The target is a PilT protein domain protein from Hyphomicrobiales.

Target sequence: MKLLLDTHIVLAFLRREFDSQFPAFHKFFSGETISGFVSVASLWEIAIKSRLGKLDPGMPLDQMPVMLQASDLKILPIDIAHVITAAEPEPETRDPFDRLLLAQCQAEGLLLVTVDRALVHHPLALKF

Starting minibinder sequence: MVKVDLKKRTVTLRLKDLNGNEREVTLPVKDPEKLKLIYEARIPLITKSEDGKSTIARFVYLDKDGIAIVIEIELTADGKYKITARREEAKLQ

Here is the predicted structure of the unmutated complex.
């Protein structure tokens, strides 16, 4: 199954906290063949908030891509279609990063891995 | 969950079997260099292989120069396993 990790899931993975913070997803993934993706939008959000002192990714920012790629996660660039075509149905969130992630899921045929209450009920959010 | 016992030279994988039940599998890791790297690595995702016939645990260790050393443990349902290692560099363009 093709999955896009939301920013909170990416951050937990980078900090080596994915298995402890998201044990239900970690257990579910162990029983599945996964093609996992991380958006450049999530990396940009992490970089912004790290520079503002609002979060710590647990490694230098320039090492995030190699960590994710070596972990068999694909980095998804932002295409024009992702930014100009909104996800359907209308997302409940107004957060531009989250809205872009849903639009990328729609355009690229991915399901969003999230626990965010504003996203979890969206048809493009992974349910199990 | 992954546990490493340096004294016994074992790795314990917590995984989901074909019936959906959680199991722990303890594997000997004979190569002490690979065992040390698994111990120092960040905990990876554990998933099924592309053909669905095995479980893959991927361990990633970033050295001080930012080069990733990737160790994979591939476990088949019959309990046979293979441990491989490779080096990966960032591909930024």

All structures and binding outcomes here are computational estimates, and none has been measured.

The first step changes binder leucine 45 to tryptophan and arginine 58 to leucine, and the variant is predicted to perform far worse than the starting design, which remains the running best. Beforehand, Leu45 in strand 4 rests against target Phe29, while Arg58 in strand 5 touches target Ser71 and forms a salt bridge with target Asp72. The variant has no reliable pose. Crowding by tryptophan or loss of the charge pair could each be responsible.

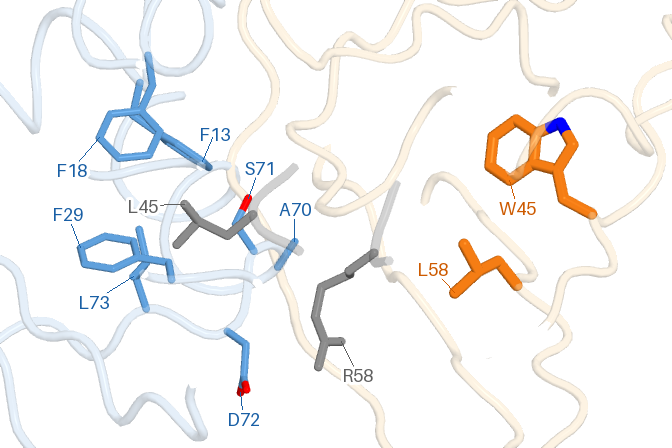
Leucine 45 to tryptophan and arginine 58 to leucine are overlaid on the earlier pose, with old side chains gray, new ones orange, and target residues, including Phe29 and Asp72, blue. Here and below, any dashes link polar atoms that lie close in one sampled model; the text goes by what most predictions agree on, which may be fewer bonds.

With arginine 42 to aspartate, modelled binding comes out far weaker than for the running best. Binder Arg42, in strand 4, lies against target Arg16, so reversing its charge looks attractive, yet the variant cannot be placed with confidence. Charge alone does not explain this result.

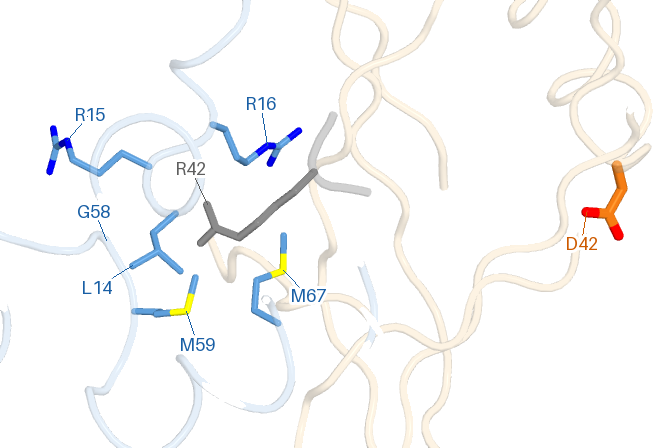
Arginine 42 to aspartate is overlaid on the earlier pose near target Arg15, Arg16 and Met67.

Relative to the running best, leucine 62 to methionine with alanine 90 to valine weakens the predicted association. Binder Leu62 in strand 5 meets target Gln63, and Ala90 in a loop meets target Val66. Both replacements are nonpolar, which suggests a problem of shape, but there is no dependable pose to show where.

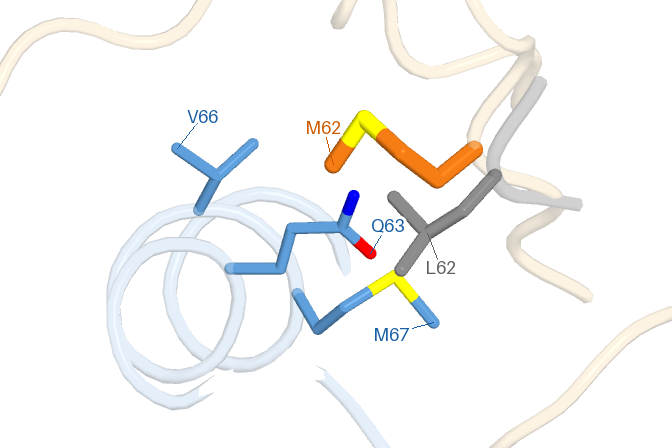
Leucine 62 to methionine is shown with target Gln63, Val66 and Met67.

Changing isoleucine 43 to arginine and alanine 90 to glycine sharply reduces predicted affinity. Binder Ile43, in strand 4, only grazes target Phe13 and Arg16, and the variant's placement is uncertain. Arginine may bring repulsion near target Arg16, while glycine removes the methyl group that meets target Val66.

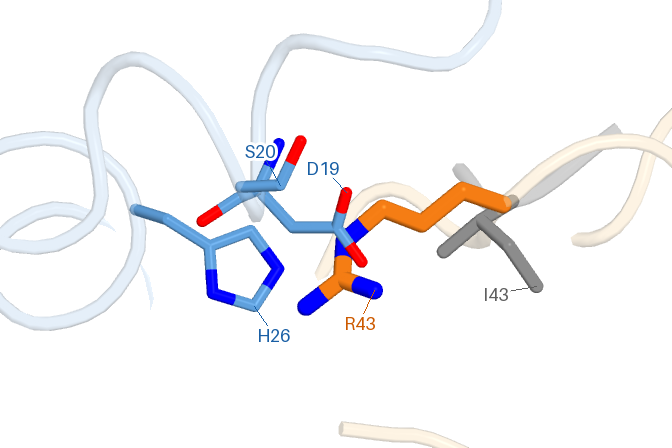
Isoleucine 43 to arginine is overlaid on the earlier pose near target Asp19, Ser20 and His26.

The verdict on arginine 58 to tyrosine with arginine 86 to asparagine is much poorer predicted binding. Binder Arg86, in strand 7, makes only glancing contact with target Ala70, whereas Arg58 holds the salt bridge to target Asp72. No convincing complex emerges. Losing that bridge is a plausible cause, though the step does not separate the edits.

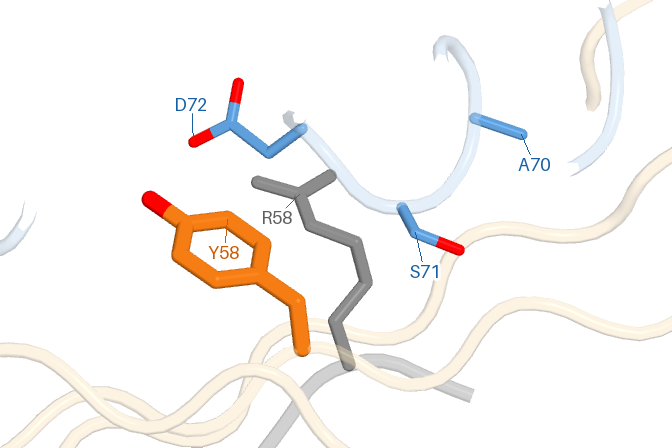
Arginine 58 to tyrosine is overlaid on the earlier pose beside target Ala70, Ser71 and Asp72.

For the variant with arginine 42 to aspartate and lysine 91 to histidine, binding is expected to deteriorate severely. Binder Lys91 sits in a loop and hardly reaches target Gln69. The binder again finds no settled position, and since Asp42 alone does the same, the histidine evidently offers no rescue.

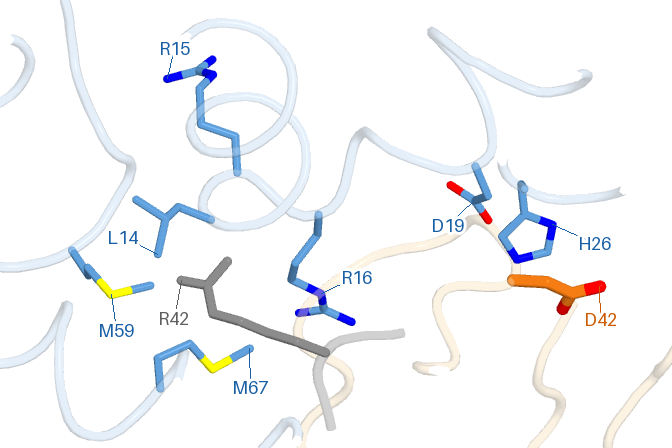
Arginine 42 to aspartate is overlaid on the earlier pose among target Arg16, Asp19, His26 and Met67.

Against the target, leucine 45 to arginine with leucine 92 to valine is predicted to perform far worse than the running best. Binder Leu45 lies on target Phe29, and loop residue Leu92 on target Pro65. The new contacts cannot be trusted, but a charge in the aromatic surroundings of position 45 is probably costly, and shortening residue 92 may add to the loss.

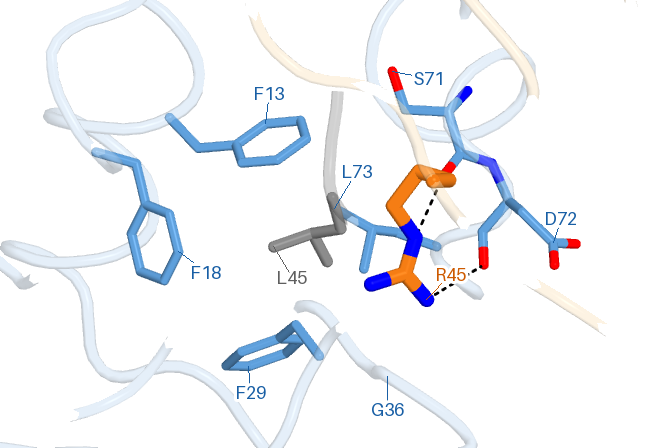
Leucine 45 to arginine is shown with target Phe13, Phe18, Phe29 and Leu73.

With lysine 48 to arginine, computed binding comes out stronger, and this variant becomes the running best. Either residue, in binder strand 4, lies against target Gly31 and Glu32 and shares a backbone hydrogen bond with the latter. Elsewhere, binder Ile43 gains contact with target Asp19. Arginine's broader charged group may suit the spot beside the glutamate, although the unchanged local contacts do not establish why.

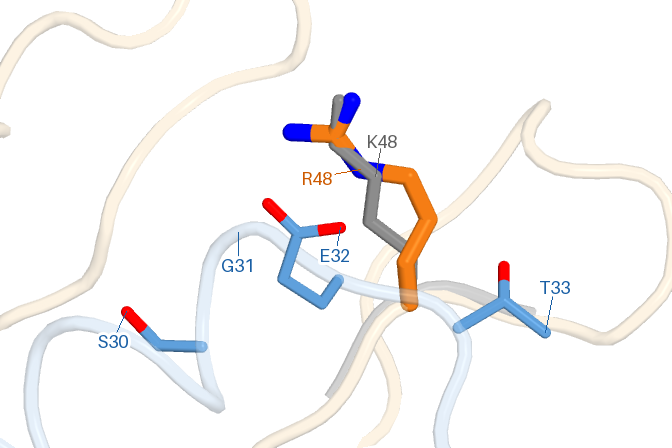
Lysine 48 to arginine is shown with target Gly31, Glu32 and Thr33.

Relative to the running best, glutamate 22 to tyrosine with arginine 58 to asparagine greatly weakens the modelled association. Binder Glu22, in strand 3, forms a salt bridge with target Lys27, as binder Arg58 does with target Asp72. Neutral replacements can keep neither bridge, which may be why no reliable pose results.

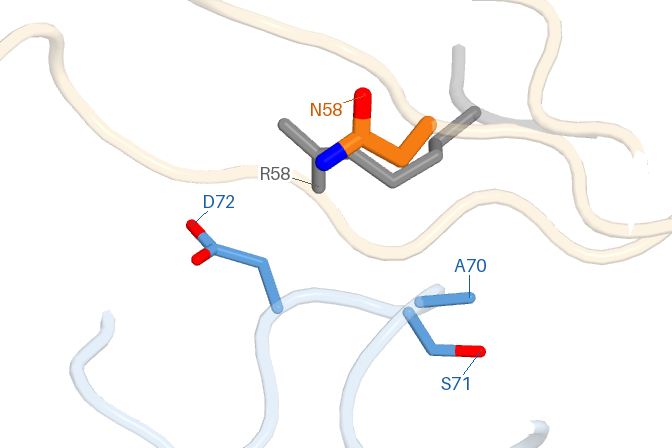
Arginine 58 to asparagine is shown with target Ala70, Ser71 and Asp72.

The isoleucine 43 to glycine edit greatly reduces predicted affinity. In the running best, Ile43 leans on target Asp19, and without its side chain the binder cannot be confidently placed. In this background, the lost contact or a more flexible strand 4 may be too costly.

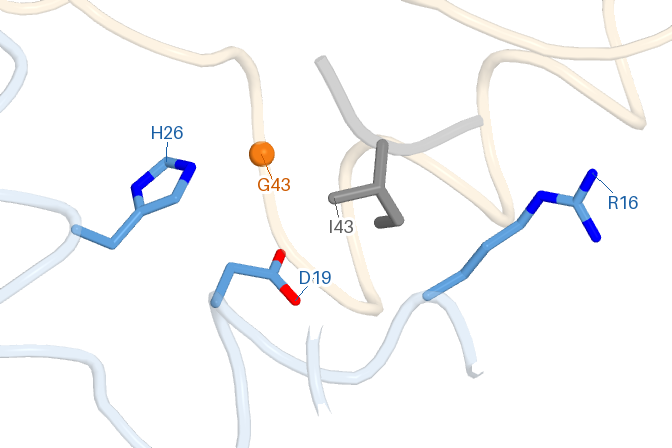
Isoleucine 43 to glycine is overlaid on the earlier pose near target Arg16, Asp19 and His26.

The bottom line on lysine 16 to valine is improved predicted binding, and Val16 joins Arg48 in the running best. Like the lysine, this strand 2 valine touches target Lys27 and Gly31 and makes a backbone hydrogen bond to target Ser30. Binder Ile46 also gains contact with target His26. Valine favors strands and removes a positive charge near target Lys27, and either property could help.

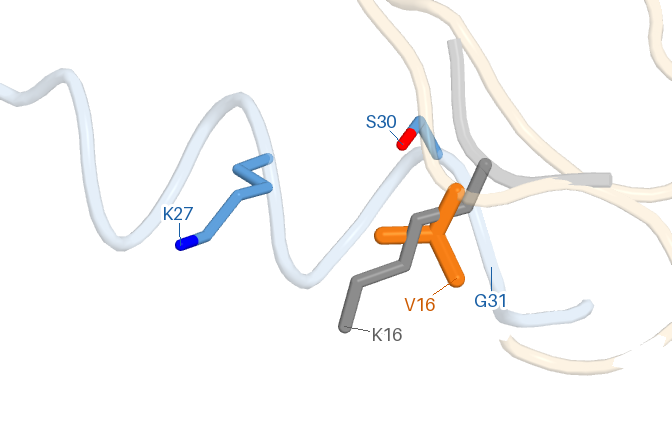
Lysine 16 to valine is shown with target Lys27, Ser30 and Gly31.

For leucine 15 to tyrosine with arginine 48 to serine, binding is expected to deteriorate sharply. Binder Leu15, in strand 2, only brushes target Ser30, while Arg48 lies along target Gly31 and Glu32 and now hydrogen bonds to the Gly31 backbone. The variant's pose is unresolved. Serine probably lacks arginine's reach, though the bulky tyrosine could also interfere.

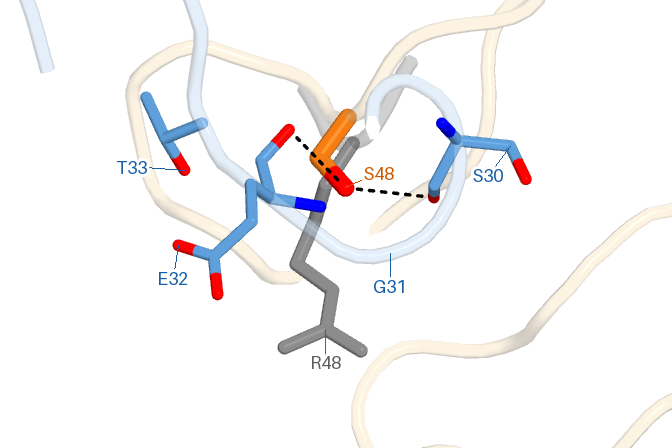
Arginine 48 to serine is shown with target Ser30, Gly31 and Glu32.

Against the target, isoleucine 43 to glycine, now tried alongside Val16, is predicted to perform far worse than the running best. Here binder Ile43 merely skims target Phe13 and Arg16, yet its removal again leaves no credible pose. Such light contacts explain little, so the cost may lie in the shape of the strand.

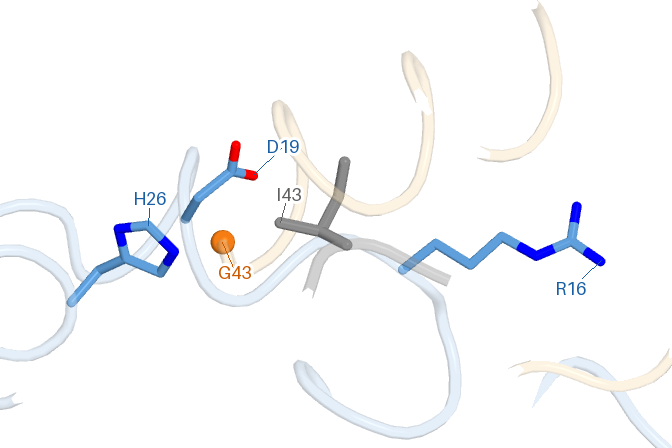
Isoleucine 43 to glycine is overlaid on the earlier pose beside target Arg16, Asp19 and His26.

With arginine 42 to asparagine and proline 44 to tyrosine, modelled binding comes out stronger, and both edits enter the running best. Where Arg42 simply touches target Arg16, Asn42 pairs with it backbone to backbone and reaches target Met67. Pro44's backbone hydrogen bond to target His26 gives way to Tyr44 lying against target Arg16, Asp19 and His26, with a hydrogen bond to Asp19. The backbones of binder Ile38 and Ala41 also bond to target Arg16, and binder Ile43 meets target Leu14. Removing a like charge and a rigid proline may let strand 4 settle closer, but neither edit can be credited alone.

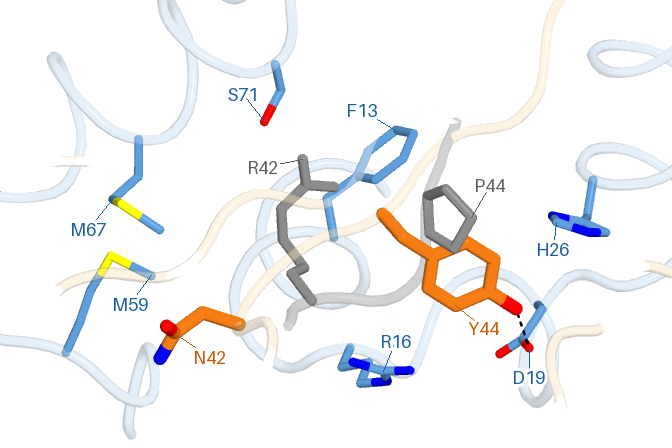
Arginine 42 to asparagine and proline 44 to tyrosine are shown with target Arg16, Asp19, His26 and Met67.

Relative to the running best, isoleucine 43 to glycine with glutamate 88 to glutamine strengthens the predicted association, and both edits are carried forward. Binder Ile43 presses on target Phe13, Leu14 and Met67, whereas Gly43 makes only faint contact. Gln88, in strand 7, sits more firmly on target Ala70 than the glutamate does. Binder Leu45 gains target Phe18 and Leu73, and binder Leu62 trades target Gln63 for Met59. Given glycine's earlier losses, its new neighbors Asn42 and Tyr44 may be what makes it tolerable, or Gln88 may outweigh its cost.

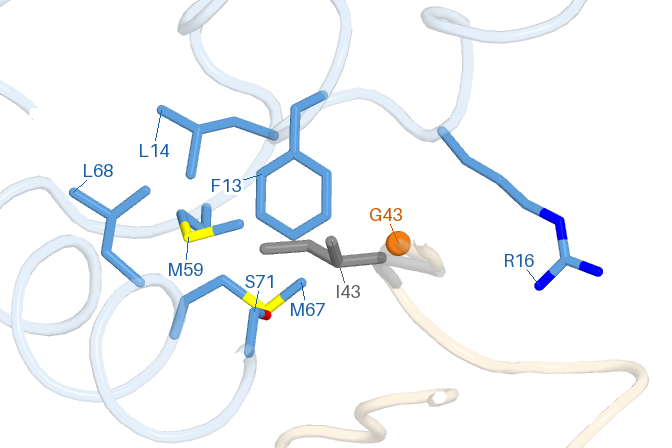
Isoleucine 43 to glycine is shown with target Phe13, Leu14, Arg16 and Met67.

The threonine 47 to tyrosine edit greatly reduces computed affinity. Binder Thr47, in strand 4, fits against target Phe29 and Ile34, between binder residues that hydrogen bond to the target backbone. The variant yields no trustworthy pose, plausibly because a large ring here pushes the paired backbones apart.

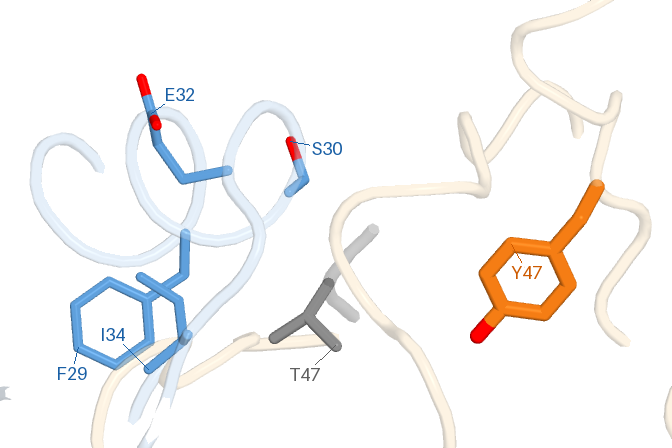
Threonine 47 to tyrosine is overlaid on the earlier pose near target Phe29 and Ile34.

The verdict on glutamate 50 to isoleucine with arginine 58 to lysine is far poorer predicted binding. Binder Glu50, in a loop, scarcely meets target Thr33, and Arg58 now rests on target Ser71 without its earlier salt bridge. The new contacts are uncertain. Positive charge alone may not suffice at position 58, or the loop may not tolerate a hydrophobic residue.

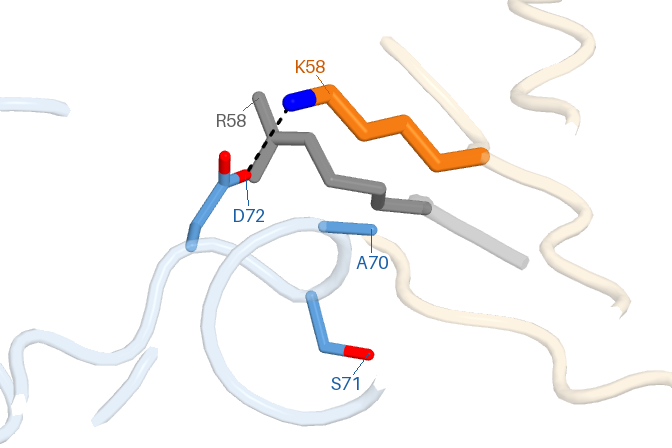
Arginine 58 to lysine is shown with target Ala70, Ser71 and Asp72.

For valine 16 to serine, binding is expected to deteriorate. Binder Ser16 still touches target Lys27 but loses target Gly31 and the backbone hydrogen bond to target Ser30. Although binder Tyr44 regains target His26, binder Met1, Arg14 and Asn42 lose their backbone hydrogen bonds to target Asp19, His26 and Arg16, respectively. Being uncharged is apparently not enough here, and valine's branched, nonpolar shape probably helps seat the binder.

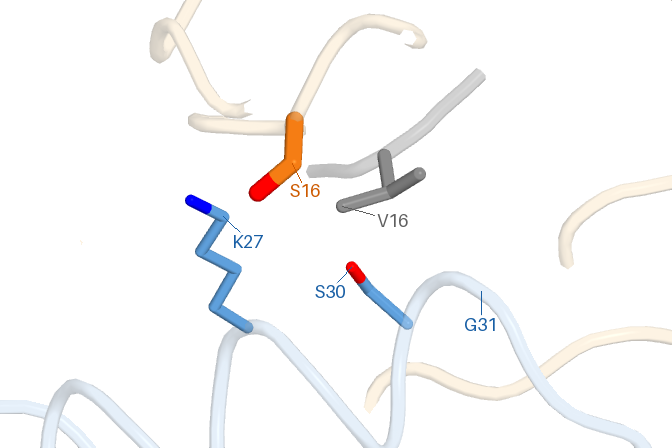
Valine 16 to serine is shown with target Lys27, Ser30 and Gly31.

Against the target, isoleucine 46 to leucine with arginine 58 to asparagine is predicted to perform far worse than the running best. Binder Ile46, in strand 4, touches target His26 and Ser30 and pairs with the Ser30 backbone, while Arg58 meets target Ser71. No clear binding mode remains. Leucine's weaker preference for strands or asparagine's shorter reach could be the cause.

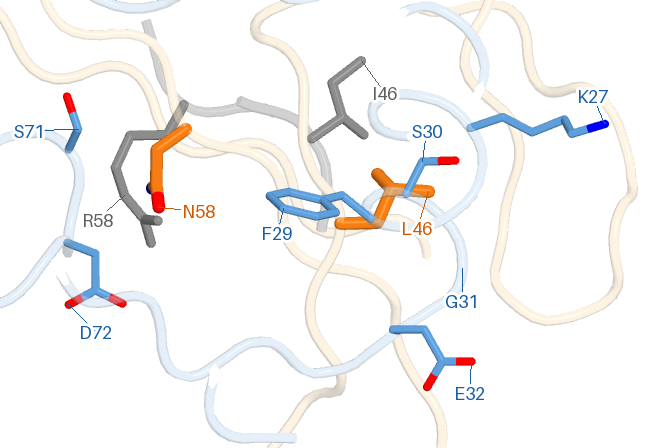
Isoleucine 46 to leucine and arginine 58 to asparagine are overlaid on the earlier pose near target Ser30, Ser71 and Asp72.

The best design of the series carries lysine 16 to valine, arginine 42 to asparagine, isoleucine 43 to glycine, proline 44 to tyrosine, lysine 48 to arginine and glutamate 88 to glutamine. It is predicted to bind far better than the start, with a confidently modelled interface.

Final sequence: MVKVDLKKRTVTLRLVDLNGNEREVTLPVKDPEKLKLIYEANGYLITRSEDGKSTIARFVYLDKDGIAIVIEIELTADGKYKITARRQEAKLQ

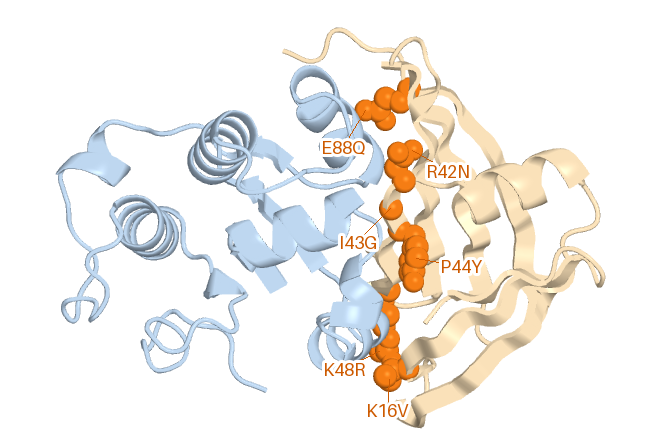
The whole final complex shows the target in pale blue and the binder in pale orange, with side chains that differ from the start as orange spheres.

The predictions favor a binder that lays strand 4 along the target, with the backbones of Asn42, Ile46 and Arg48 paired to target Arg16, Ser30 and Glu32. On that strand they favor a neutral residue at 42 together with a tyrosine at 44 that bonds to target Asp19. They also favor leucine at 45 against target Phe13, Phe18 and Leu73, a compact residue at 47 against target Phe29 and Ile34, and arginine at 48. Glycine at 43 is favored only in the company of Asn42, Tyr44 and Gln88.

On one flank, the preferred design places a branched, nonpolar Val16 and an acidic Glu22 by target Lys27. On the other, binder Val60, Leu62, Val70 and Gln88 cover the patch around target Met59, Met67 and Ala70. Binder Arg58 is best kept, since every variant lacking it ranks far lower, though each also carries a second edit. The predictions argue against aspartate at 42, tyrosine at 47 and serine at 16 and, less certainly because those edits come in pairs, against a bulky or charged residue at 45.